# Designing a minibinder against a Crinkler effector domain

The target is a Crinkler effector protein N-terminal domain-containing protein from Peronosporaceae.

Target sequence: MVKLFCAIVGVAGSAFSVRVDESDSVDDLKKAIKGEKPNDYHVFLAKTDGAWLSSLTEDVKKLKKGEKTALVEAVTHKDNELQGEDPISEYLEGIDAPKVKQIHVLVVVPEQQWLWI

Starting binder: SPLNYEAMEELIEELEKLKNEFDPRASDKIRAVRFIMRAFIELMKKILREGSVTRRQMEKLRSYVNRVKYYGSSPEIQKAAALMEKLIELLAQ

Co-folded model of the target and the binder:
Amino acid sequence: MVKLFCAIVGVAGSAFSVRVDESDSVDDLKKAIKGEKPNDYHVFLAKTDGAWLSSLTEDVKKLKKGEKTALVEAVTHKDNELQGEDPISEYLEGIDAPKVKQIHVLVVVPEQQWLWI
Amino acid sequence: SPLNYEAMEELIEELEKLKNEFDPRASDKIRAVRFIMRAFIELMKKILREGSVTRRQMEKLRSYVNRVKYYGSSPEIQKAAALMEKLIELLAQ
Repeated sequence: MVKLFCAIVGVAGSAFSVRVDESDSVDDLKKAIKGEKPNDYHVFLAKTDGAWLSSLTEDVKKLKKGEKTALVEAVTHKDNELQGEDPISEYLEGIDAPKVKQIHVLVVVPEQQWLWI
Repeated sequence: SPLNYEAMEELIEELEKLKNEFDPRASDKIRAVRFIMRAFIELMKKILREGSVTRRQMEKLRSYVNRVKYYGSSPEIQKAAALMEKLIELLAQ
């Protein structure tokens, strides 16, 4: 069981957490996110240069205002999307002992579902 | 034709050195370029370990080149794109 900190890209708001088992699929991760924020999602690892994105960075400060940096745009490109059938454990290599103020997952809502968030 | 491992490994190492010369503190655009270059390098290393390249992997490699070029025309970005293109050319032979 792991706790993953998530941030929605393009929507002002705070990061939120979900709990999943490492053996769960990325589809199970999306369902857990949907229980917190009811939408369909594309999900991405918030990891650059072998390190998780820190909540203290300008990237995350802008994310909380509903803005994107060039780095966040690169990380959330379709080439980097997590595949729903994959086990979450495939992506969790390098999650070390508990580190506060990290973002682990970036969440993008498909454009056609931006009705009222 | 078989993969030219020696030439490709040398170019990958050169590309990795170039990536490390980009200062991640300079801008978010430079961090984005570094991220894309790392993704390209990791995919190239996977291709070399497996001994073959798929059509989808080639499409990703070409996408990474275009994504790097998106961030500008500075000499260092042009150098990165040129190295990446040379690696793709070696794969396509």

All structures and binding outcomes here are predictions from modeled interfaces, not measurements.

## The middle of binder helix 2

How does the starting binder respond to p.Phe35Ala in helix 2 with p.Tyr71Phe in helix 3?

Prediction: The pair is strongly deleterious. Binder Phe35 originally rests against target Thr48, Leu71, Ala74, Val75 and Asn80, while Tyr71 only grazes the target. The mutant cannot be docked reliably. Losing the Phe35 ring is a plausible cause, though neither substitution is tested alone.

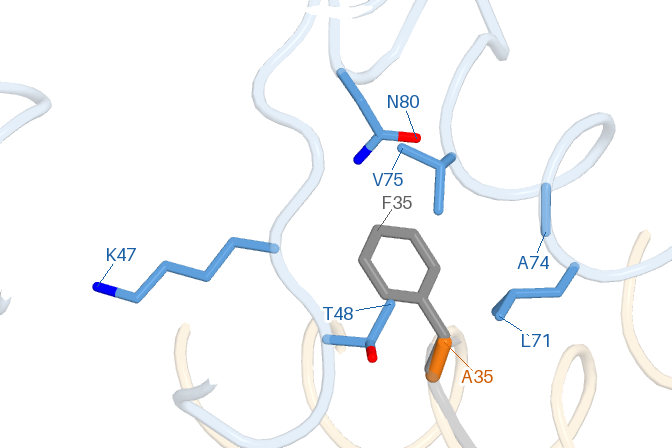
Binder p.Phe35Ala, overlaid on the earlier pose near target Thr48, Leu71 and Val75, with the old side chain gray, the new one orange and target residues blue. In every panel, a dashed line is a polar contact in that particular model; only those that persist from model to model count as bonds in the text.

What does p.Glu42Asp, further along helix 2, do?

Prediction: Affinity increases greatly, and this mutant becomes the current lead. Neither acidic side chain makes a lasting contact with the target, and binder Arg38 stops leaning on target Asp49. The contacts do not explain the gain.

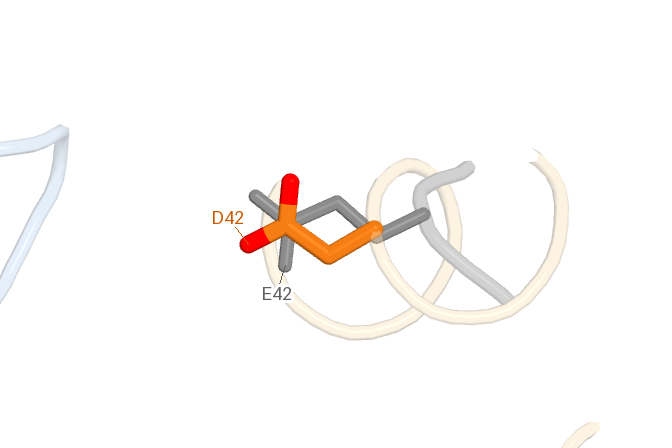
Binder p.Glu42Asp, with no target residue close enough to draw.

What follows from p.Arg31Tyr and p.Phe35His in helix 2, plus p.Tyr64Thr in helix 3?

Prediction: The combination hurts badly. In the current lead, Arg31 forms a salt bridge with target Asp59 and lies against target Leu71, Phe35 covers a largely nonpolar patch, and Tyr64 brushes target Asp79 and Asn80. The mutant has no trustworthy pose. Polar histidine may suit the patch poorly, but blame cannot be assigned.

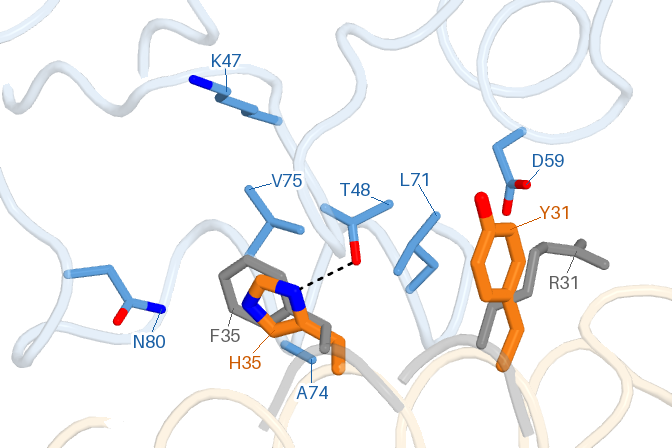
Binder p.Phe35His and p.Arg31Tyr with target Thr48, Asp59, Leu71 and Val75.

## The start of binder helix 2

How does p.Lys29Leu affect the current lead?

Prediction: Affinity decreases sharply. Lys29 lies against target Ala70, which leucine hardly reaches. Binder Tyr71 gains a hydrogen bond to target Glu73, but binder Asp28 now sits close to target Asp59. Repulsion between these acids may contribute to the loss.

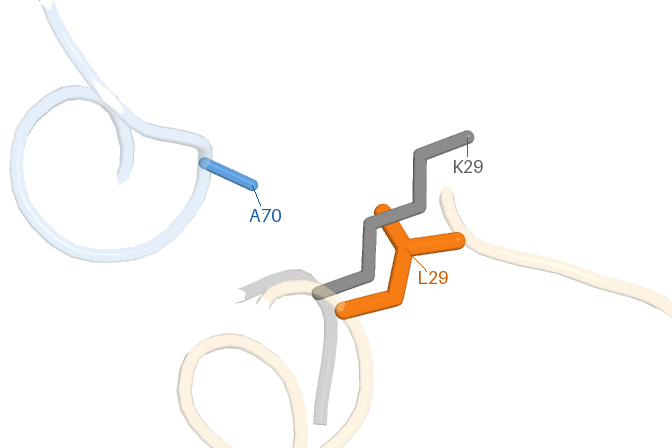
Binder p.Lys29Leu beside target Ala70.

What happens when p.Asp28Ser is paired with p.Tyr64Leu in helix 3?

Prediction: The pair is beneficial and is carried forward. Asp28 sits against target Thr69 and Ala70, hydrogen-bonding to the Ala70 backbone. Serine keeps that bond and adds others to target Asp59, Thr69 and the Leu71 backbone. A small, neutral hydroxyl probably suits this acidic corner better, although its effect is not isolated.

Leu64 makes no steady contact. Elsewhere, binder Tyr71 bonds to target Glu73, while Lys29 loses its packing on target Ala70, and Ser63 and Arg67 let go of target Asp79.

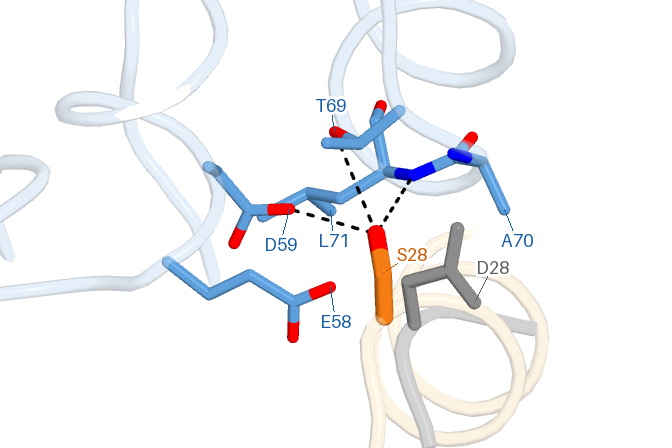
Binder p.Asp28Ser among target Asp59, Thr69, Ala70 and Leu71.

## Across the binder's helices

How does the current lead fare with p.Phe35His and p.Arg38Lys in helix 2 and p.Arg67Thr in helix 3?

Prediction: Affinity falls steeply. His35 keeps most of the phenylalanine's packing and hydrogen-bonds to target Thr48, but loses target Asn80. Lys38 gives up the salt bridge that Arg38 makes to target Asp49 in the current lead. Thr67 loses arginine's hydrogen bond to the target Ala74 backbone and its packing against His77. Any of these losses could contribute.

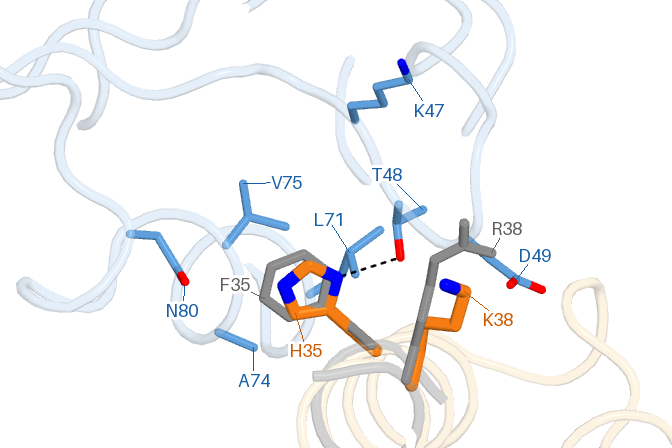
Binder p.Phe35His and p.Arg38Lys with target Thr48, Asp49, Ala74 and Asn80.

What is the effect of p.Ser28Asp, p.Arg67Ser and p.Ala80Met, in helices 2, 3 and 4?

Prediction: The mutant is strongly deleterious. Its placement on the target is uncertain, so new contacts cannot be read. It returns a negative charge to the site near target Asp59 and removes the arginine that reaches target Ala74, both plausible costs. Binder Ala80 has no lasting contact to lose.

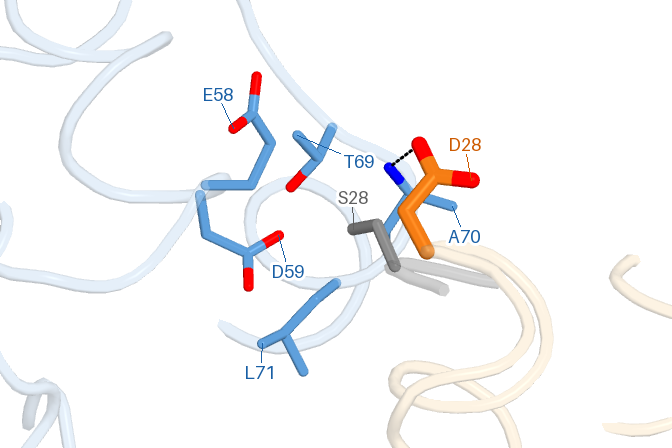
Binder p.Ser28Asp near target Glu58, Asp59 and Thr69.

What does p.Glu6Ala in helix 1 do?

Prediction: It is neutral and is not kept. Neither side chain engages the target, which probably explains why removing the charge matters little.

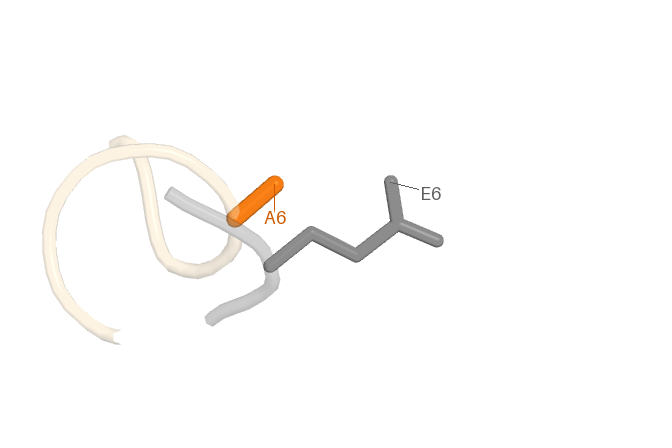
Binder p.Glu6Ala, with no target residue within drawing range.

What comes of p.Ser28Val and p.Ile36Phe in helix 2 with p.Tyr71Ile in helix 3?

Prediction: Together they hurt severely, and no dependable pose emerges. Valine lacks the hydroxyl of Ser28. Phenylalanine may crowd target Ala74, where Ile36 rests. Isoleucine removes the Tyr71 ring from target Ala70 and cannot keep its hydrogen bond to Glu73. These possible causes cannot be separated.

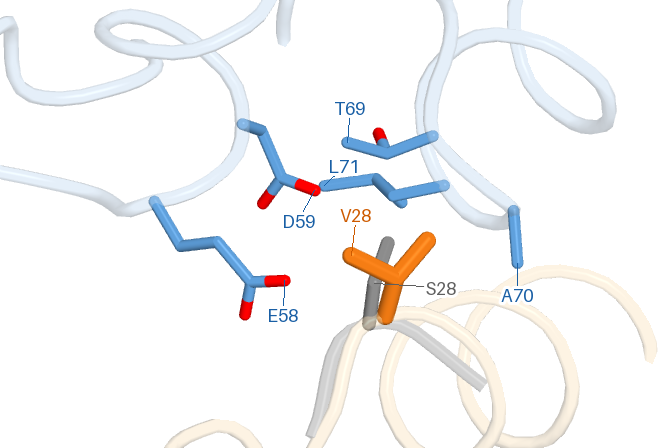
Binder p.Ser28Val, overlaid on the earlier pose near target Asp59, Thr69 and Ala70.

## The target-facing side of helix 2

How does p.Arg31Leu change binding?

Prediction: Affinity decreases greatly. Leucine still touches target Leu71 but cannot form the salt bridge to target Asp59. The likely problem is that it gives up this interaction and gains nothing in exchange.

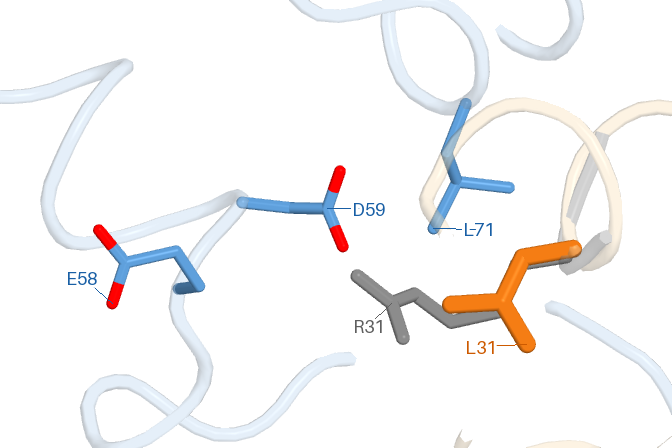
Binder p.Arg31Leu with target Glu58, Asp59 and Leu71.

What about p.Arg38Ser together with p.Lys46Arg, later in the same helix?

Prediction: Affinity is essentially unchanged, and the current lead stays. Ser38 only skims target Asp49, so the arginine's salt bridge disappears, as does one from binder Lys19. Position 46 stays out of contact. These bridges seem dispensable, perhaps because water competes for exposed charges.

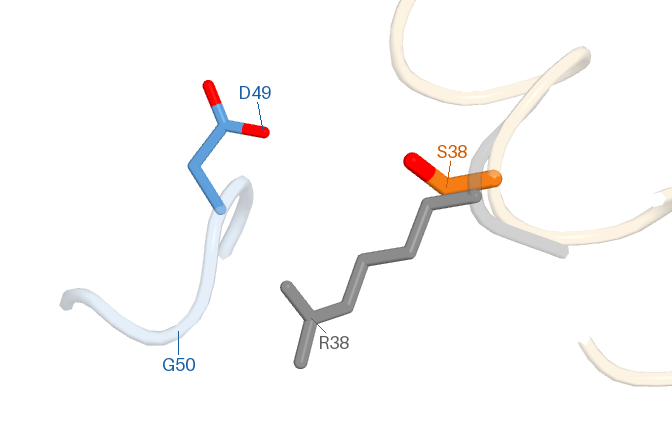
Binder p.Arg38Ser near target Asp49 and Gly50.

What does p.Phe35Glu do?

Prediction: It is deleterious. Glutamate hydrogen-bonds to target Thr48 but abandons the ring's packing against Thr48, Ala74, Val75 and Asn80. Binder Lys19 and Tyr71 also lose their links to target Asp49 and Glu73. A polar bond apparently cannot make up for leaving this largely nonpolar patch uncovered.

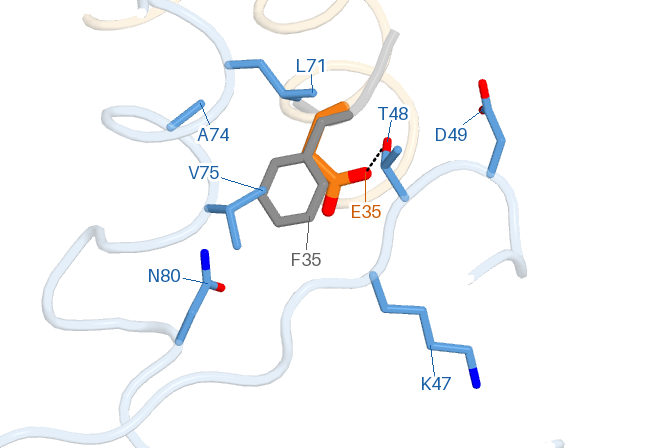
Binder p.Phe35Glu with target Thr48, Ala74, Val75 and Asn80.

## Position 67 in binder helix 3

How does the current lead respond to p.Arg67Leu?

Prediction: The substitution hurts greatly. Leucine stays against target His77 but cannot hydrogen-bond to the Ala74 backbone, and binder Phe35 loses touch with target Asn80. New contacts from binder Lys29, Lys60 and Tyr71, to target Ala70, Asn80 and Ala74 respectively, do not compensate.

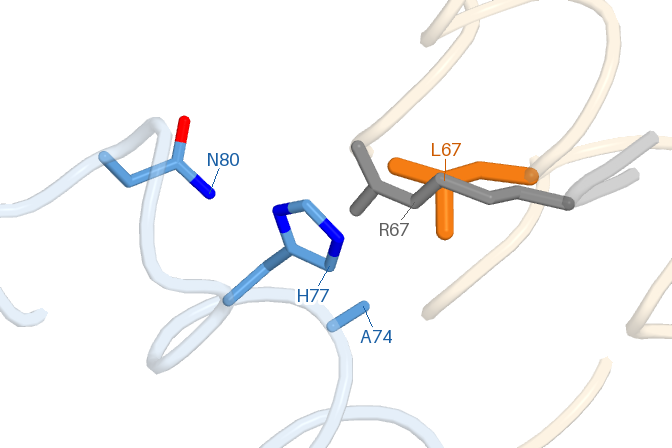
Binder p.Arg67Leu with target Ala74, His77 and Asn80.

What happens with p.Arg67Tyr?

Prediction: Affinity again drops sharply. Tyrosine also rests on target His77 and, despite its hydroxyl, misses the Ala74 backbone. The shared loss suggests that arginine's long, flexible hydrogen-bond donor matters, and that packing alone is insufficient.

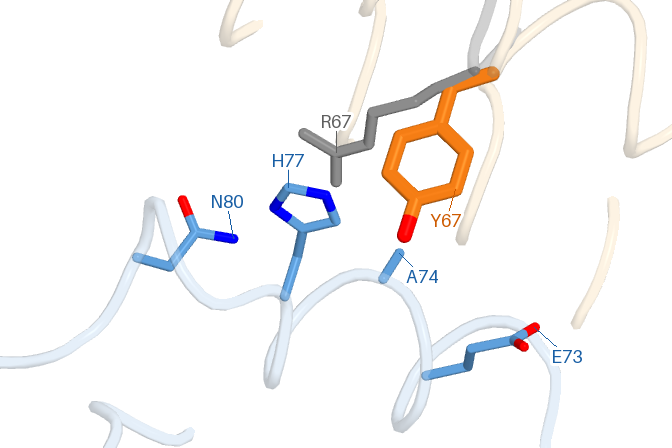
Binder p.Arg67Tyr with target Glu73, Ala74 and His77.

## Binder helices 1 and 2

What is the effect of p.Ser28Leu with p.Phe35Leu, both in helix 2?

Prediction: The pair is strongly deleterious, and the model finds no convincing docking arrangement. Leucine is bulkier than Ser28 and has no hydroxyl to offer target Asp59 or Thr69. At position 35 it stays nonpolar but may cover less than the ring. Either could be responsible.

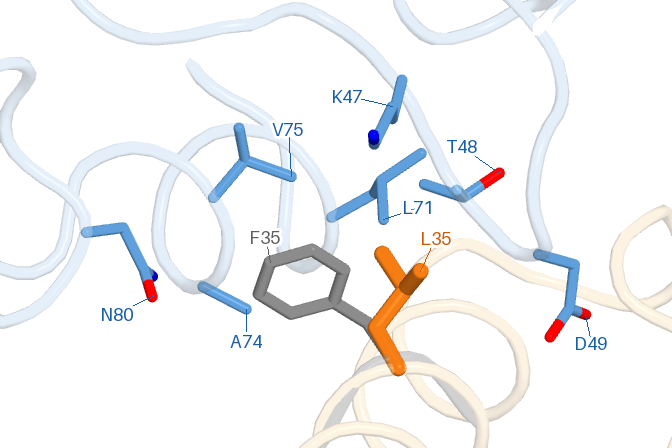
Binder p.Phe35Leu, overlaid on the earlier pose near target Thr48, Ala74 and Val75.

How does p.Arg31Tyr fare alongside p.Arg38Val in the same helix?

Prediction: The mutant is neutral and is not carried forward. Tyr31 loses the salt bridge to target Asp59 but spreads from target Leu71 onto Thr48 and Leu53. Val38 touches target Asp49 without pairing charges. Tyrosine's broader packing may repay the lost bridge in a way leucine at 31 does not, although Val38 could also contribute.

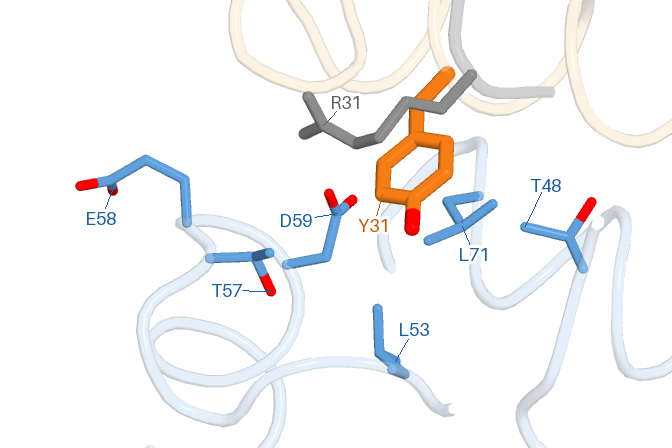
Binder p.Arg31Tyr with target Thr48, Leu53, Asp59 and Leu71.

What results from p.Lys19Arg in helix 1 with p.Lys29Glu and p.Arg38Ser in helix 2?

Prediction: Affinity increases, and the mutant becomes the current lead. Glu29 settles against target Ala70, which Lys29 only grazes by this stage. Positions 19 and 38 both give up salt bridges to target Asp49, and binder Tyr71 loses its bond to target Glu73. Since p.Arg38Ser also appears in a neutral mutant, the gain may come from the other substitutions, but the contacts explain it only partly.

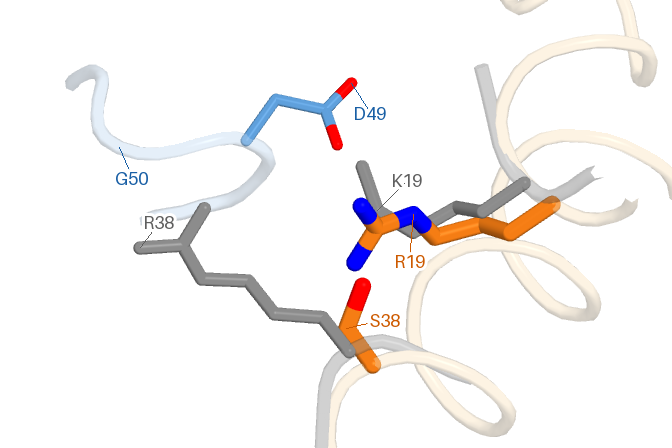
Binder p.Arg38Ser and p.Lys19Arg with target Asp49 and Gly50.

## What the target wants from a binder

This last mutant is the best overall, with a confidently modeled interface and much higher predicted affinity than the start. It carries p.Lys19Arg, p.Asp28Ser, p.Lys29Glu, p.Arg38Ser, p.Glu42Asp and p.Tyr64Leu.

Final binder: SPLNYEAMEELIEELEKLRNEFDPRASSEIRAVRFIMSAFIDLMKKILREGSVTRRQMEKLRSLVNRVKYYGSSPEIQKAAALMEKLIELLAQ

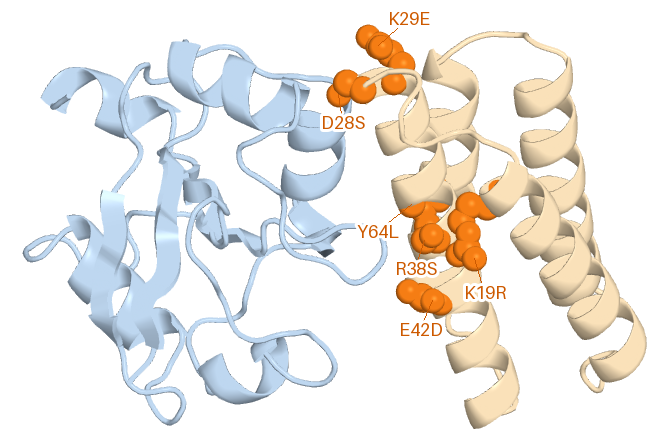
The final complex, with the target pale blue, the binder pale orange and side chains that differ from the start as orange spheres.

The predictions favor an interface carried by binder positions 28, 31, 35 and 67. Position 28 suits a small, neutral hydroxyl that bonds with target Asp59, Thr69 and the nearby backbone. Position 31 suits arginine, which pairs with target Glu58 and Asp59 in the final model, though tyrosine may be tolerated. Phenylalanine at 35 covers target Thr48, Ala74, Val75 and Asn80, and arginine at 67 reaches the target Ala74 backbone while resting on His77.

Around these, binder Glu29, Ala32 and Tyr71 sit against target Ala70, and Ile36 against target Ala74. Binder Arg34 pairs with target Asp49, where further salt bridges appear unnecessary. Aspartate is favored at binder position 42 for reasons the contacts do not reveal.

The predictions argue against leucine at binder positions 29, 31 and 67, tyrosine at 67 and glutamate at 35. Acidic or hydrophobic residues at 28, and alanine, histidine or leucine at 35, also look unfavorable, though that evidence comes only from combined substitutions.